# Editing a nanobody against a bacterial cold-shock domain

The chemical problem at this site is that exposed aromatic rings lie among charged side chains. A binder has to cover greasy surface without stranding the neighbouring charges away from water or a partner. The target is a bacterial protein containing a cold-shock domain (CSD), and the binder is a nanobody.

Target sequence: METGKVKFYNREKRYGFITGDNGTDYFFHESMLVDGQQVRDEDKVEFNATDGDRGKQATDISRID

Starting nanobody: QVQLQESGGGLVQAGGSLRLSCAASGSNIGDLIMGWYRQAPGKEREFVAGILGSSNTFYADSVKGRFTISRDNDTVYLQMNSLKPEDTAVYYCAADDFSGYGSGEITEYWGQGTQVTVSS

In silico complex, binder last:
């Protein structure tokens, strides 16, 4: 379980990036938000990091503020 | 630079099928986020389907179960089944290059669009 902040979320395209506290950027699709939660730029989140075809991804994303 | 060319649109009866193609050309085109978006007259453009890499796919709820996005190297396809008049729109292929995202950049590329018209 990692923590970080939402860097941006593009609602039209339904994806965004999270900057982990370790400085790493993680891709996410909105389907990875737990319970259909909504997020905004700069929201603090916890997530699971995984490796995907195109690099690092975040799953099981929950807002923690 | 990436260039996108859509094809496969047209007129089809409700319940019919169409397959859209988006040919991508340019460097490193296999690593983009690619997707389909549509815009009906008088409405905002909306997400239809997307693919990350070769197999990680996402769909709008309104098309889930009817549309399938797939990728074969430089070409992304949208198989549209059980078409409804509500699916009538200009369909746009888009690609987002985020290889430089660690430095804060995402470059967007859009095709010119292909018309899909579903008659009753």
């Amino acid at each position: 379980m990692e923590t970080g902040k939402v860097k941006f979320y593009n609602r039209e395209k339904r994806y965004g990036f999270i900057t982990g506290d370790n400085g790493t950027d993680y891709f996410f699709h909105e389907s990875m938000l737990v319970d259909g939660q909504q997020v905004r730029d700069e929201d603090k989140v916890e997530f699971n990091a995984t490796d995907g075809d195109r690099g690092k991804q975040a799953t099981d994303i929950s807002r923690i503020d | 630079q990436v260039q996108l060319q859509e094809s496969g649109g047209g007129l089809v009866q409700a319940g019919g099928s169409l397959r859209l193609s988006c040919a991508a050309s340019g460097s490193n085109i296999g690593d983009l986020i690619m997707g389909w978006y549509r815009q009906a007259p008088g409405k905002e453009r909306e997400f239809v389907a997307g693919i990350l890499g070769s197999s990680n796919t996402f769909y709008a709820d309104s098309v889930k179960g009817r549309f399938t996005i797939s990728r074969d190297n430089d070409t992304v396809y949208l198989q549209m089944n059980s078409l409804k008049p509500e699916d009538t729109a200009v369909y746009y292929c888009a690609a987002d290059d985020f290889s430089g995202y660690g430095s804060g950049e995402i470059t967007e590329y859009w095709g010119q669009g292909t018309q899909v018209t579903v008659s009753s």

Every structure and binding change here comes from computer prediction, not from the lab. Residues are numbered sequentially along each chain, not by an antibody scheme. Each round edits the baseline, the best nanobody so far, usually in its binding loops, CDR1 to CDR3.

## Leu52Ser and Phe98Gly

The starting nanobody cannot be placed reliably on the target, so Leu52 in CDR2 and Phe98 in CDR3 have no known partners. What do Leu52Ser and Phe98Gly do to predicted affinity?

They reduce it, and the baseline stays. The placement remains uncertain, so contacts offer no explanation.

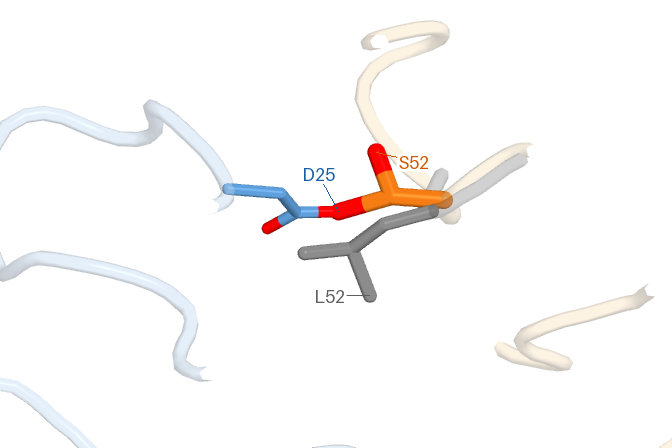
Leu52Ser near target Asp25, with the old binder laid onto the new pose, the old side chain gray, the new one orange and target residues blue. These views use one predicted model apiece and draw its polar contacts as dashes; the description keeps to bonds found in a majority of the models.

## Thr57Val

Suppose Thr57 in CDR2, also without known partners, becomes valine. What happens to predicted binding?

Probably little, and the edit is set aside. Trading a hydroxyl for a methyl leaves the binding mode unresolved.

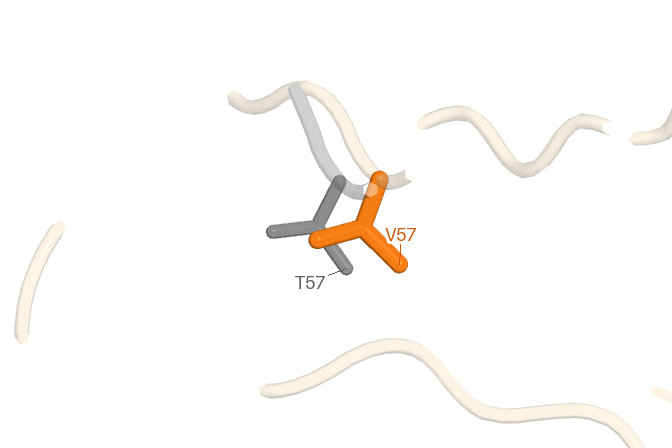
Thr57Val, with no target residue close enough to draw.

## Leu32Gly

Leu32 in CDR1 likewise has no established contacts. Is the target predicted to be bound less tightly after Leu32Gly?

No, more tightly, and this becomes the baseline. The nanobody now has a credible placement, but Gly32 makes no consistent contact, so any benefit is presumably indirect.

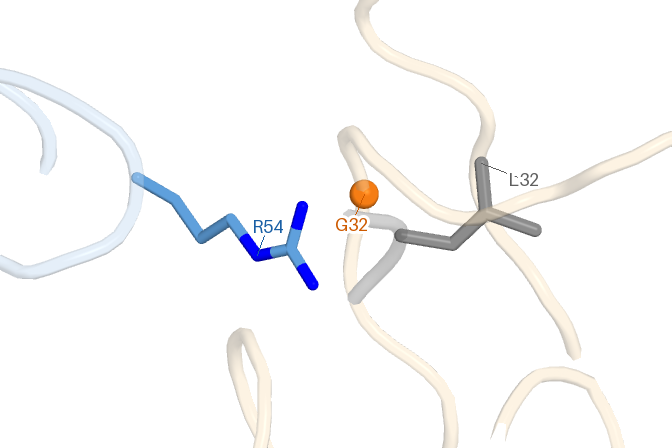
Leu32Gly with target Arg54.

## Glu108Leu

Glu108 in CDR3 lies against target Lys13 and forms a salt bridge with it. What does Glu108Leu mean for target engagement?

Engagement is predicted to be far weaker, and the edit is dropped. The placement becomes unreliable again. Leucine cannot pair with lysine's positive charge, which suggests that the salt bridge helps anchor the nanobody.

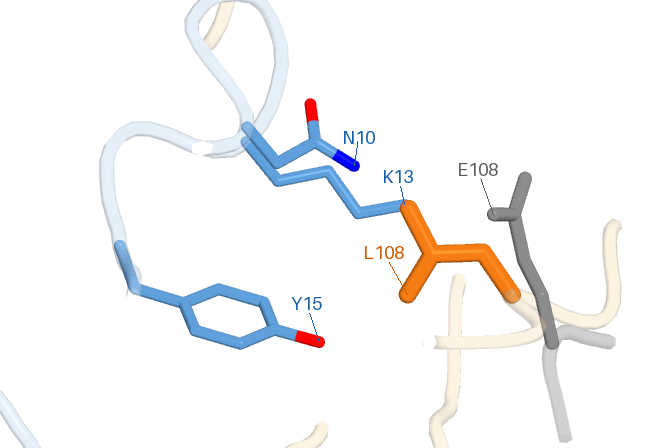
Glu108Leu laid onto the earlier design's pose, with target Asn10, Lys13 and Tyr15.

## Gly30Phe and Phe58Trp

Gly30 in CDR1 hydrogen-bonds through its backbone to target Arg54, while Phe58 in CDR2 rests on target Phe27 and His29. Should we worry about Gly30Phe with Phe58Trp?

No, they are predicted to enhance binding, and both are kept. Phe30 has no lasting contact. Trp58 retains the old partners, adds target Arg14 and Tyr15, and hydrogen-bonds to the backbone of target Lys13 and Arg14. Its larger ring and NH donor plausibly help, though the edits are not separated. The binder's Asp31 also gains a salt bridge to target Arg54.

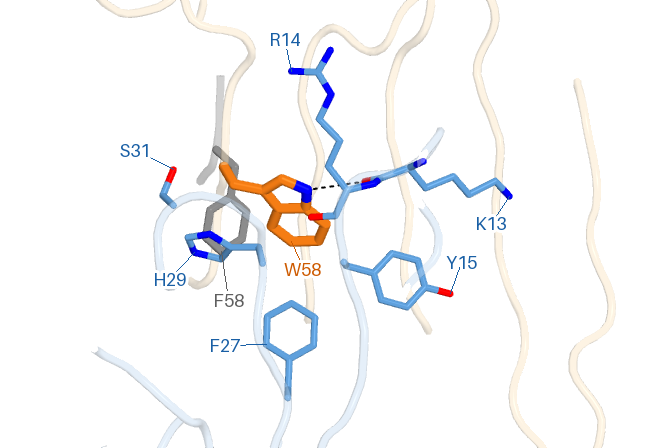
Phe58Trp with target Lys13, Arg14, Tyr15, Phe27, His29 and Ser31.

## Ala95Gln and Phe98Leu

In CDR3, Ala95 makes no regular contact, and Phe98 lies against target Tyr15 and Phe17. Do Ala95Gln and Phe98Leu tend to improve or spoil binding?

They are predicted to spoil it, so neither stays. Gln95 finds no partner, Leu98 reaches only Phe17, and the binder's Tyr101 moves from around target Arg54 toward Lys7 and Phe8. Reduced ring coverage or a disturbed loop could be responsible.

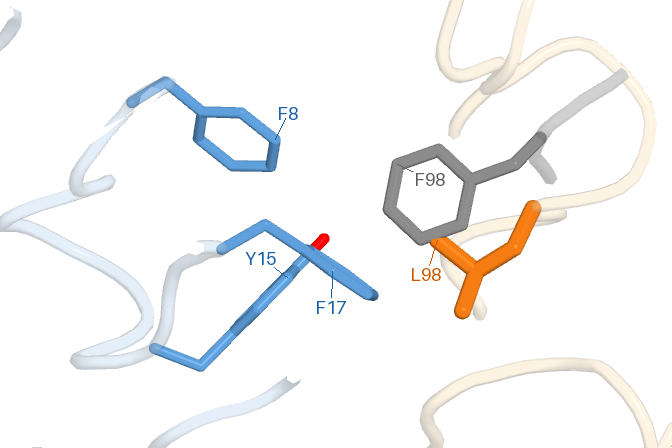
Phe98Leu with target Phe8, Tyr15 and Phe17.

## Thr57Val on the current baseline

Thr57 now just grazes target His29. What does Thr57Val do to predicted affinity in this setting?

It raises it, and Val57 joins the baseline. Valine also only brushes His29, so contacts do not explain the gain. The same edit can evidently fare differently once the rest of the design changes.

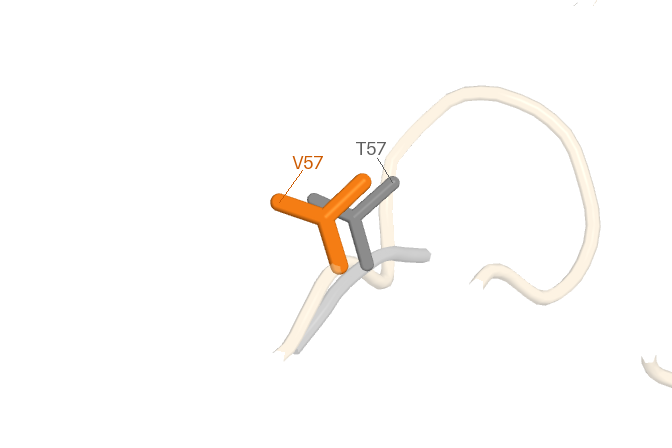
Thr57Val, with no target residue within drawing range.

## Gly102Phe

The backbone of Gly102 in CDR3 hydrogen-bonds to target Lys7. Suppose Gly102Phe is introduced. What happens to binding?

It is predicted to weaken sharply, and glycine stays. Phe102 loses that bond and only skims target Asp25, while the binder's Tyr101 shifts. The loop may need glycine's small size or flexibility to present its backbone.

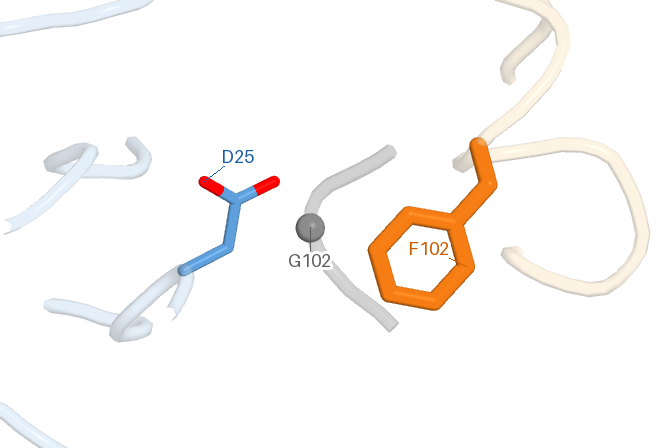
Gly102Phe near target Asp25, with the old binder laid onto the new pose.

## Ile29Leu

Ile29 in CDR1 has no stable contact with the target. Is predicted binding less tight after Ile29Leu?

No, it is about equally tight, and the baseline stands. Leucine also finds no partner, as might be expected of a conservative swap outside the interface.

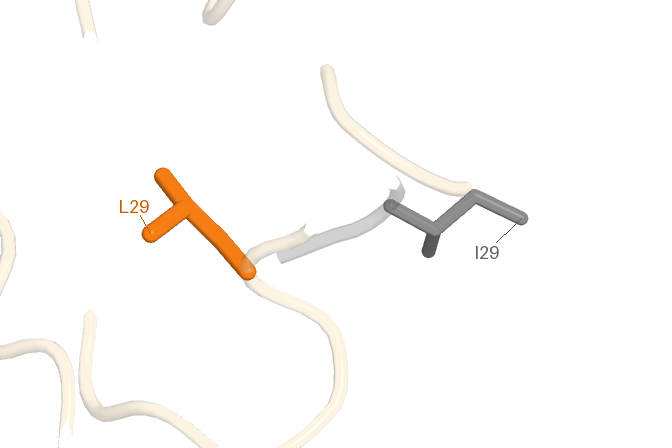
Ile29Leu, with the old binder laid onto the new pose and no target residue close enough to draw.

## Trp58Phe and Ile106Asp

Trp58 spans target Arg14, Tyr15, Phe27 and His29 and bonds to the target backbone. Ile106 in CDR3 covers target Phe8. What follows for engagement from Trp58Phe with Ile106Asp?

Predicted engagement falls steeply, and both are discarded. No dependable placement remains. Phenylalanine lacks tryptophan's donor, and aspartate is a poor cover for an aromatic ring, so either could contribute.

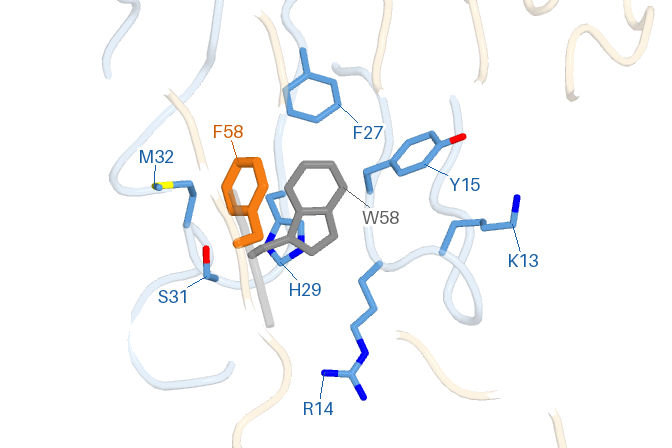
Trp58Phe with target Lys13, Arg14, Tyr15, Phe27, His29, Ser31 and Met32.

## Phe30Val and Gly32Tyr

Neither Phe30 nor Gly32 in CDR1 holds a contact with the target. Is there reason to worry about Phe30Val with Gly32Tyr?

No, predicted binding improves, and both carry forward. Val30 restores the backbone hydrogen bond to target Arg54, perhaps reflecting a better-seated loop. Tyr32 has no consistent partner, but its acceptance shows that this position need not be small.

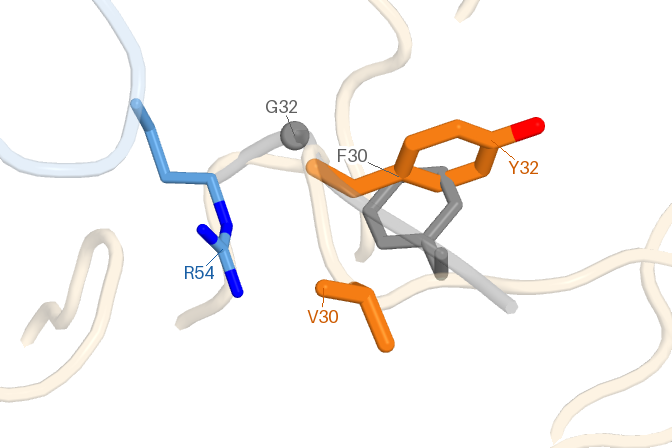
Phe30Val and Gly32Tyr near target Arg54, with the old binder laid onto the new pose.

## Val30Gly and Trp58Phe

Val30 bonds to target Arg54, and Trp58 keeps its broad contact and its bonds to the target backbone. Do Val30Gly and Trp58Phe improve or spoil binding?

They are predicted to spoil it badly, and the baseline holds. Gly30 hardly reaches Arg54, and Phe58 retains only target Phe27 and His29. Both pairs that remove Trp58 fare much worse, which points to tryptophan's importance without isolating it.

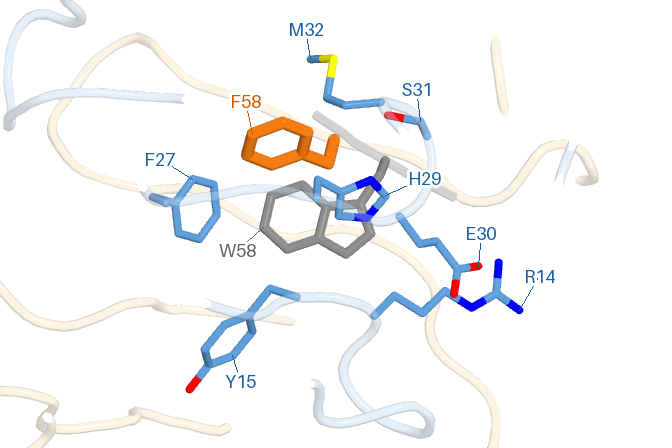
Trp58Phe with target Arg14, Tyr15, Phe27, His29, Glu30, Ser31 and Met32.

## Leu52Asp and Asn56Thr

In CDR2, Leu52 contacts target Phe27 and Arg54. Asn56 lies on target Phe27 and His29 and hydrogen-bonds to Gln57. What do Leu52Asp and Asn56Thr do to predicted affinity?

They reduce it greatly and are not kept. Asp52 stays against Phe27 but loses Arg54, despite their opposite charges. Thr56 keeps Gln57 but leaves both rings. Putting a charge beside Phe27 while uncovering ring surface is probably costly.

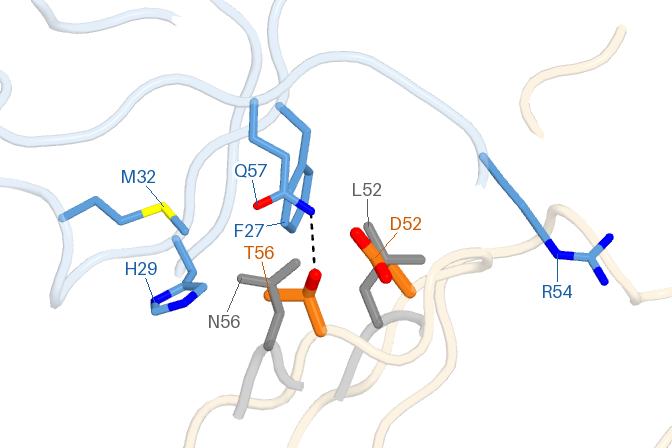
Asn56Thr and Leu52Asp with target Phe27, His29, Met32, Arg54 and Gln57.

## Phe98Ile

By now Phe98 rests only on target Phe17. Suppose it becomes isoleucine. What happens to predicted binding?

Probably very little, so Phe98 remains. Ile98 also covers Phe17, suggesting that on this baseline a nonpolar side chain suffices without being aromatic.

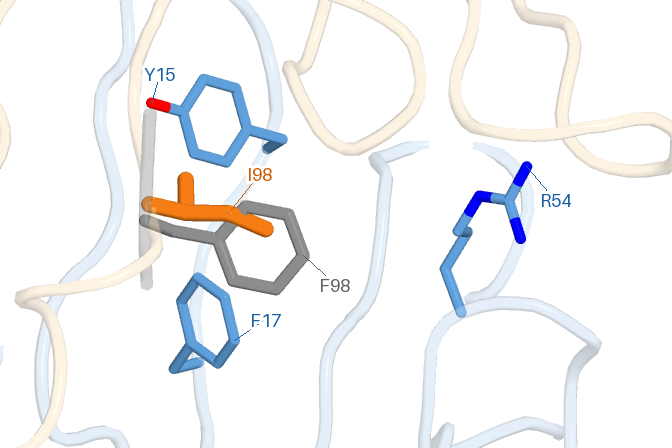
Phe98Ile with target Tyr15, Phe17 and Arg54.

## Ile33Met and Asn56Arg

Ile33 in CDR1 sits against target Tyr15 and Phe27, while Asn56 meets target Phe27, His29 and Gln57. Is the target predicted to be bound less tightly after Ile33Met with Asn56Arg?

Yes, far less tightly, and both are dropped. The nanobody can no longer be placed reliably. Longer, more flexible side chains may fit poorly over these rings, though neither edit is tested alone.

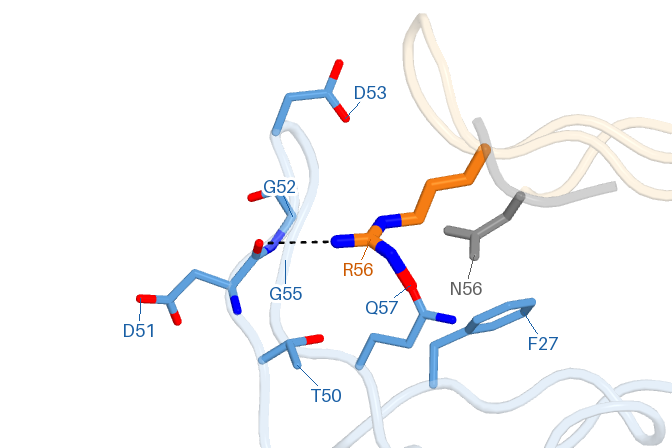
Asn56Arg with target Phe27, Thr50, Asp51, Gly52, Asp53, Gly55 and Gln57.

## Ser54Thr

Ser54 in CDR2 hydrogen-bonds to target Asp53 through both backbone and side chain. What does Ser54Thr mean for engagement?

The prediction is essentially unchanged, and serine stays. Threonine makes the same bonds, presumably because it keeps the hydroxyl.

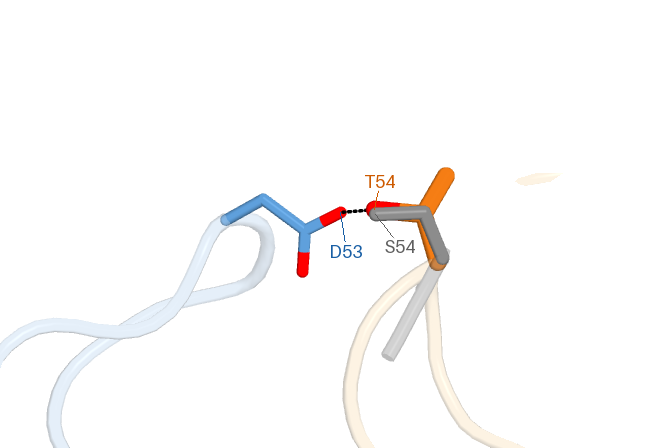
Ser54Thr with target Asp53.

## Tyr101Val

Tyr101 in CDR3 lies across target Lys7, Phe8, Phe17 and Asp25. Should Tyr101Val worry us?

No, it is predicted to enhance binding and becomes the baseline. Val101 still contacts Phe17 and Asp25, and its backbone and that of the binder's Gly102 now hydrogen-bond to Lys7. The binder's Ile33 also reaches Phe17. A smaller side chain may let the loop settle closer.

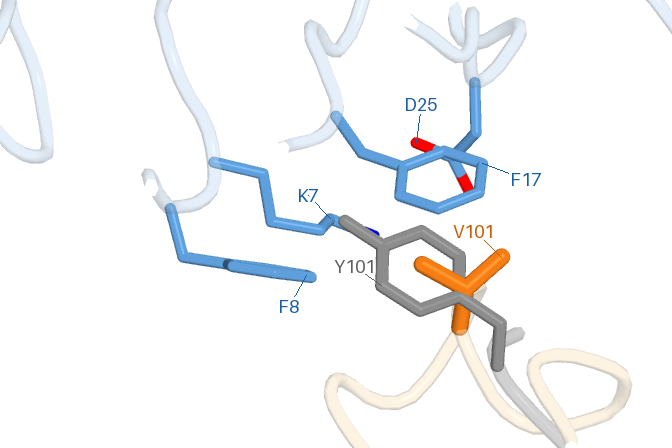
Tyr101Val with target Lys7, Phe8, Phe17 and Asp25.

## Gly53Lys and Ser54Ala

In CDR2, Gly53 lightly brushes target Asp53 and Arg54, and Ser54 bonds to that aspartate. Do Gly53Lys and Ser54Ala improve or spoil binding?

They are predicted to spoil it and are set aside. Ala54 loses the bonds, Lys53 only grazes Arg54, and the binder's Val30 and Asp31 let go of that arginine. The missing hydroxyl and charge repulsion are both plausible causes.

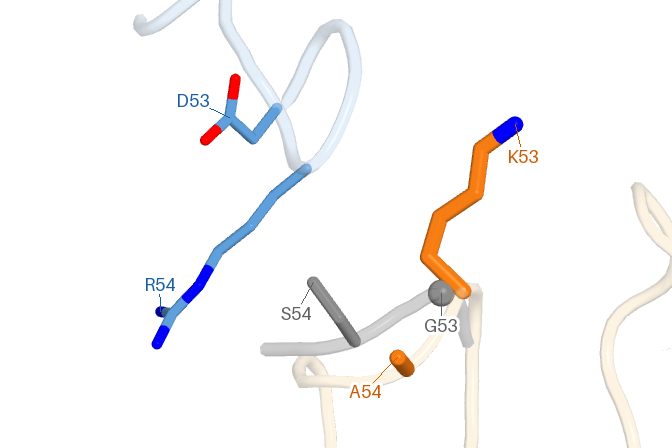
Gly53Lys and Ser54Ala with target Asp53 and Arg54.

## What this target wants

The best design carries Gly30Val, Leu32Tyr, Thr57Val, Phe58Trp and Tyr101Val. Its modelled interface is confident, and its predicted binding is far better than the start's.

Final nanobody: QVQLQESGGGLVQAGGSLRLSCAASGSNIVDYIMGWYRQAPGKEREFVAGILGSSNVWYADSVKGRFTISRDNDTVYLQMNSLKPEDTAVYYCAADDFSGVGSGEITEYWGQGTQVTVSS

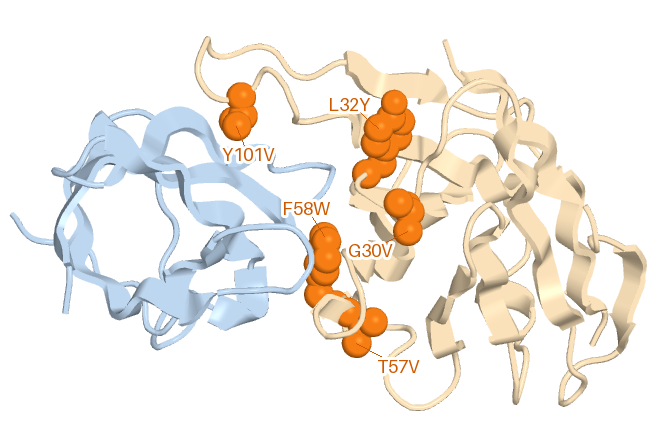
The final complex, with the target pale blue, the binder pale orange and side chains that differ from the start shown as orange spheres.

The predictions favor mostly nonpolar cover for the target's rings. The binder's Ile33 and Leu52 meet target Phe27, Ile106 covers Phe8, and Val101 joins Phe98, or an isoleucine there, over Phe17. Trp58 combines broad ring contact with bonds to the target backbone, while the binder's Asn56 links ring contact to a bond with target Gln57.

Around those rings, the predictions favor matched polar partners. The binder's Asp96 and Glu108 pair with target Lys13, Asp31 with Arg54, and framework Arg45 with Glu12. Framework Tyr37, Phe47 and Trp110 also surround Lys13. Serine or threonine at binder position 54 serves target Asp53. The backbone of Val30 holds target Arg54, and that of Val101 and Gly102 holds Lys7.

Single edits argue against removing the charge at binder position 108 or adding bulk at 102. Paired edits suggest, less firmly, avoiding a smaller ring at 58, aspartate at 52 or 106, arginine at 56 and lysine at 53.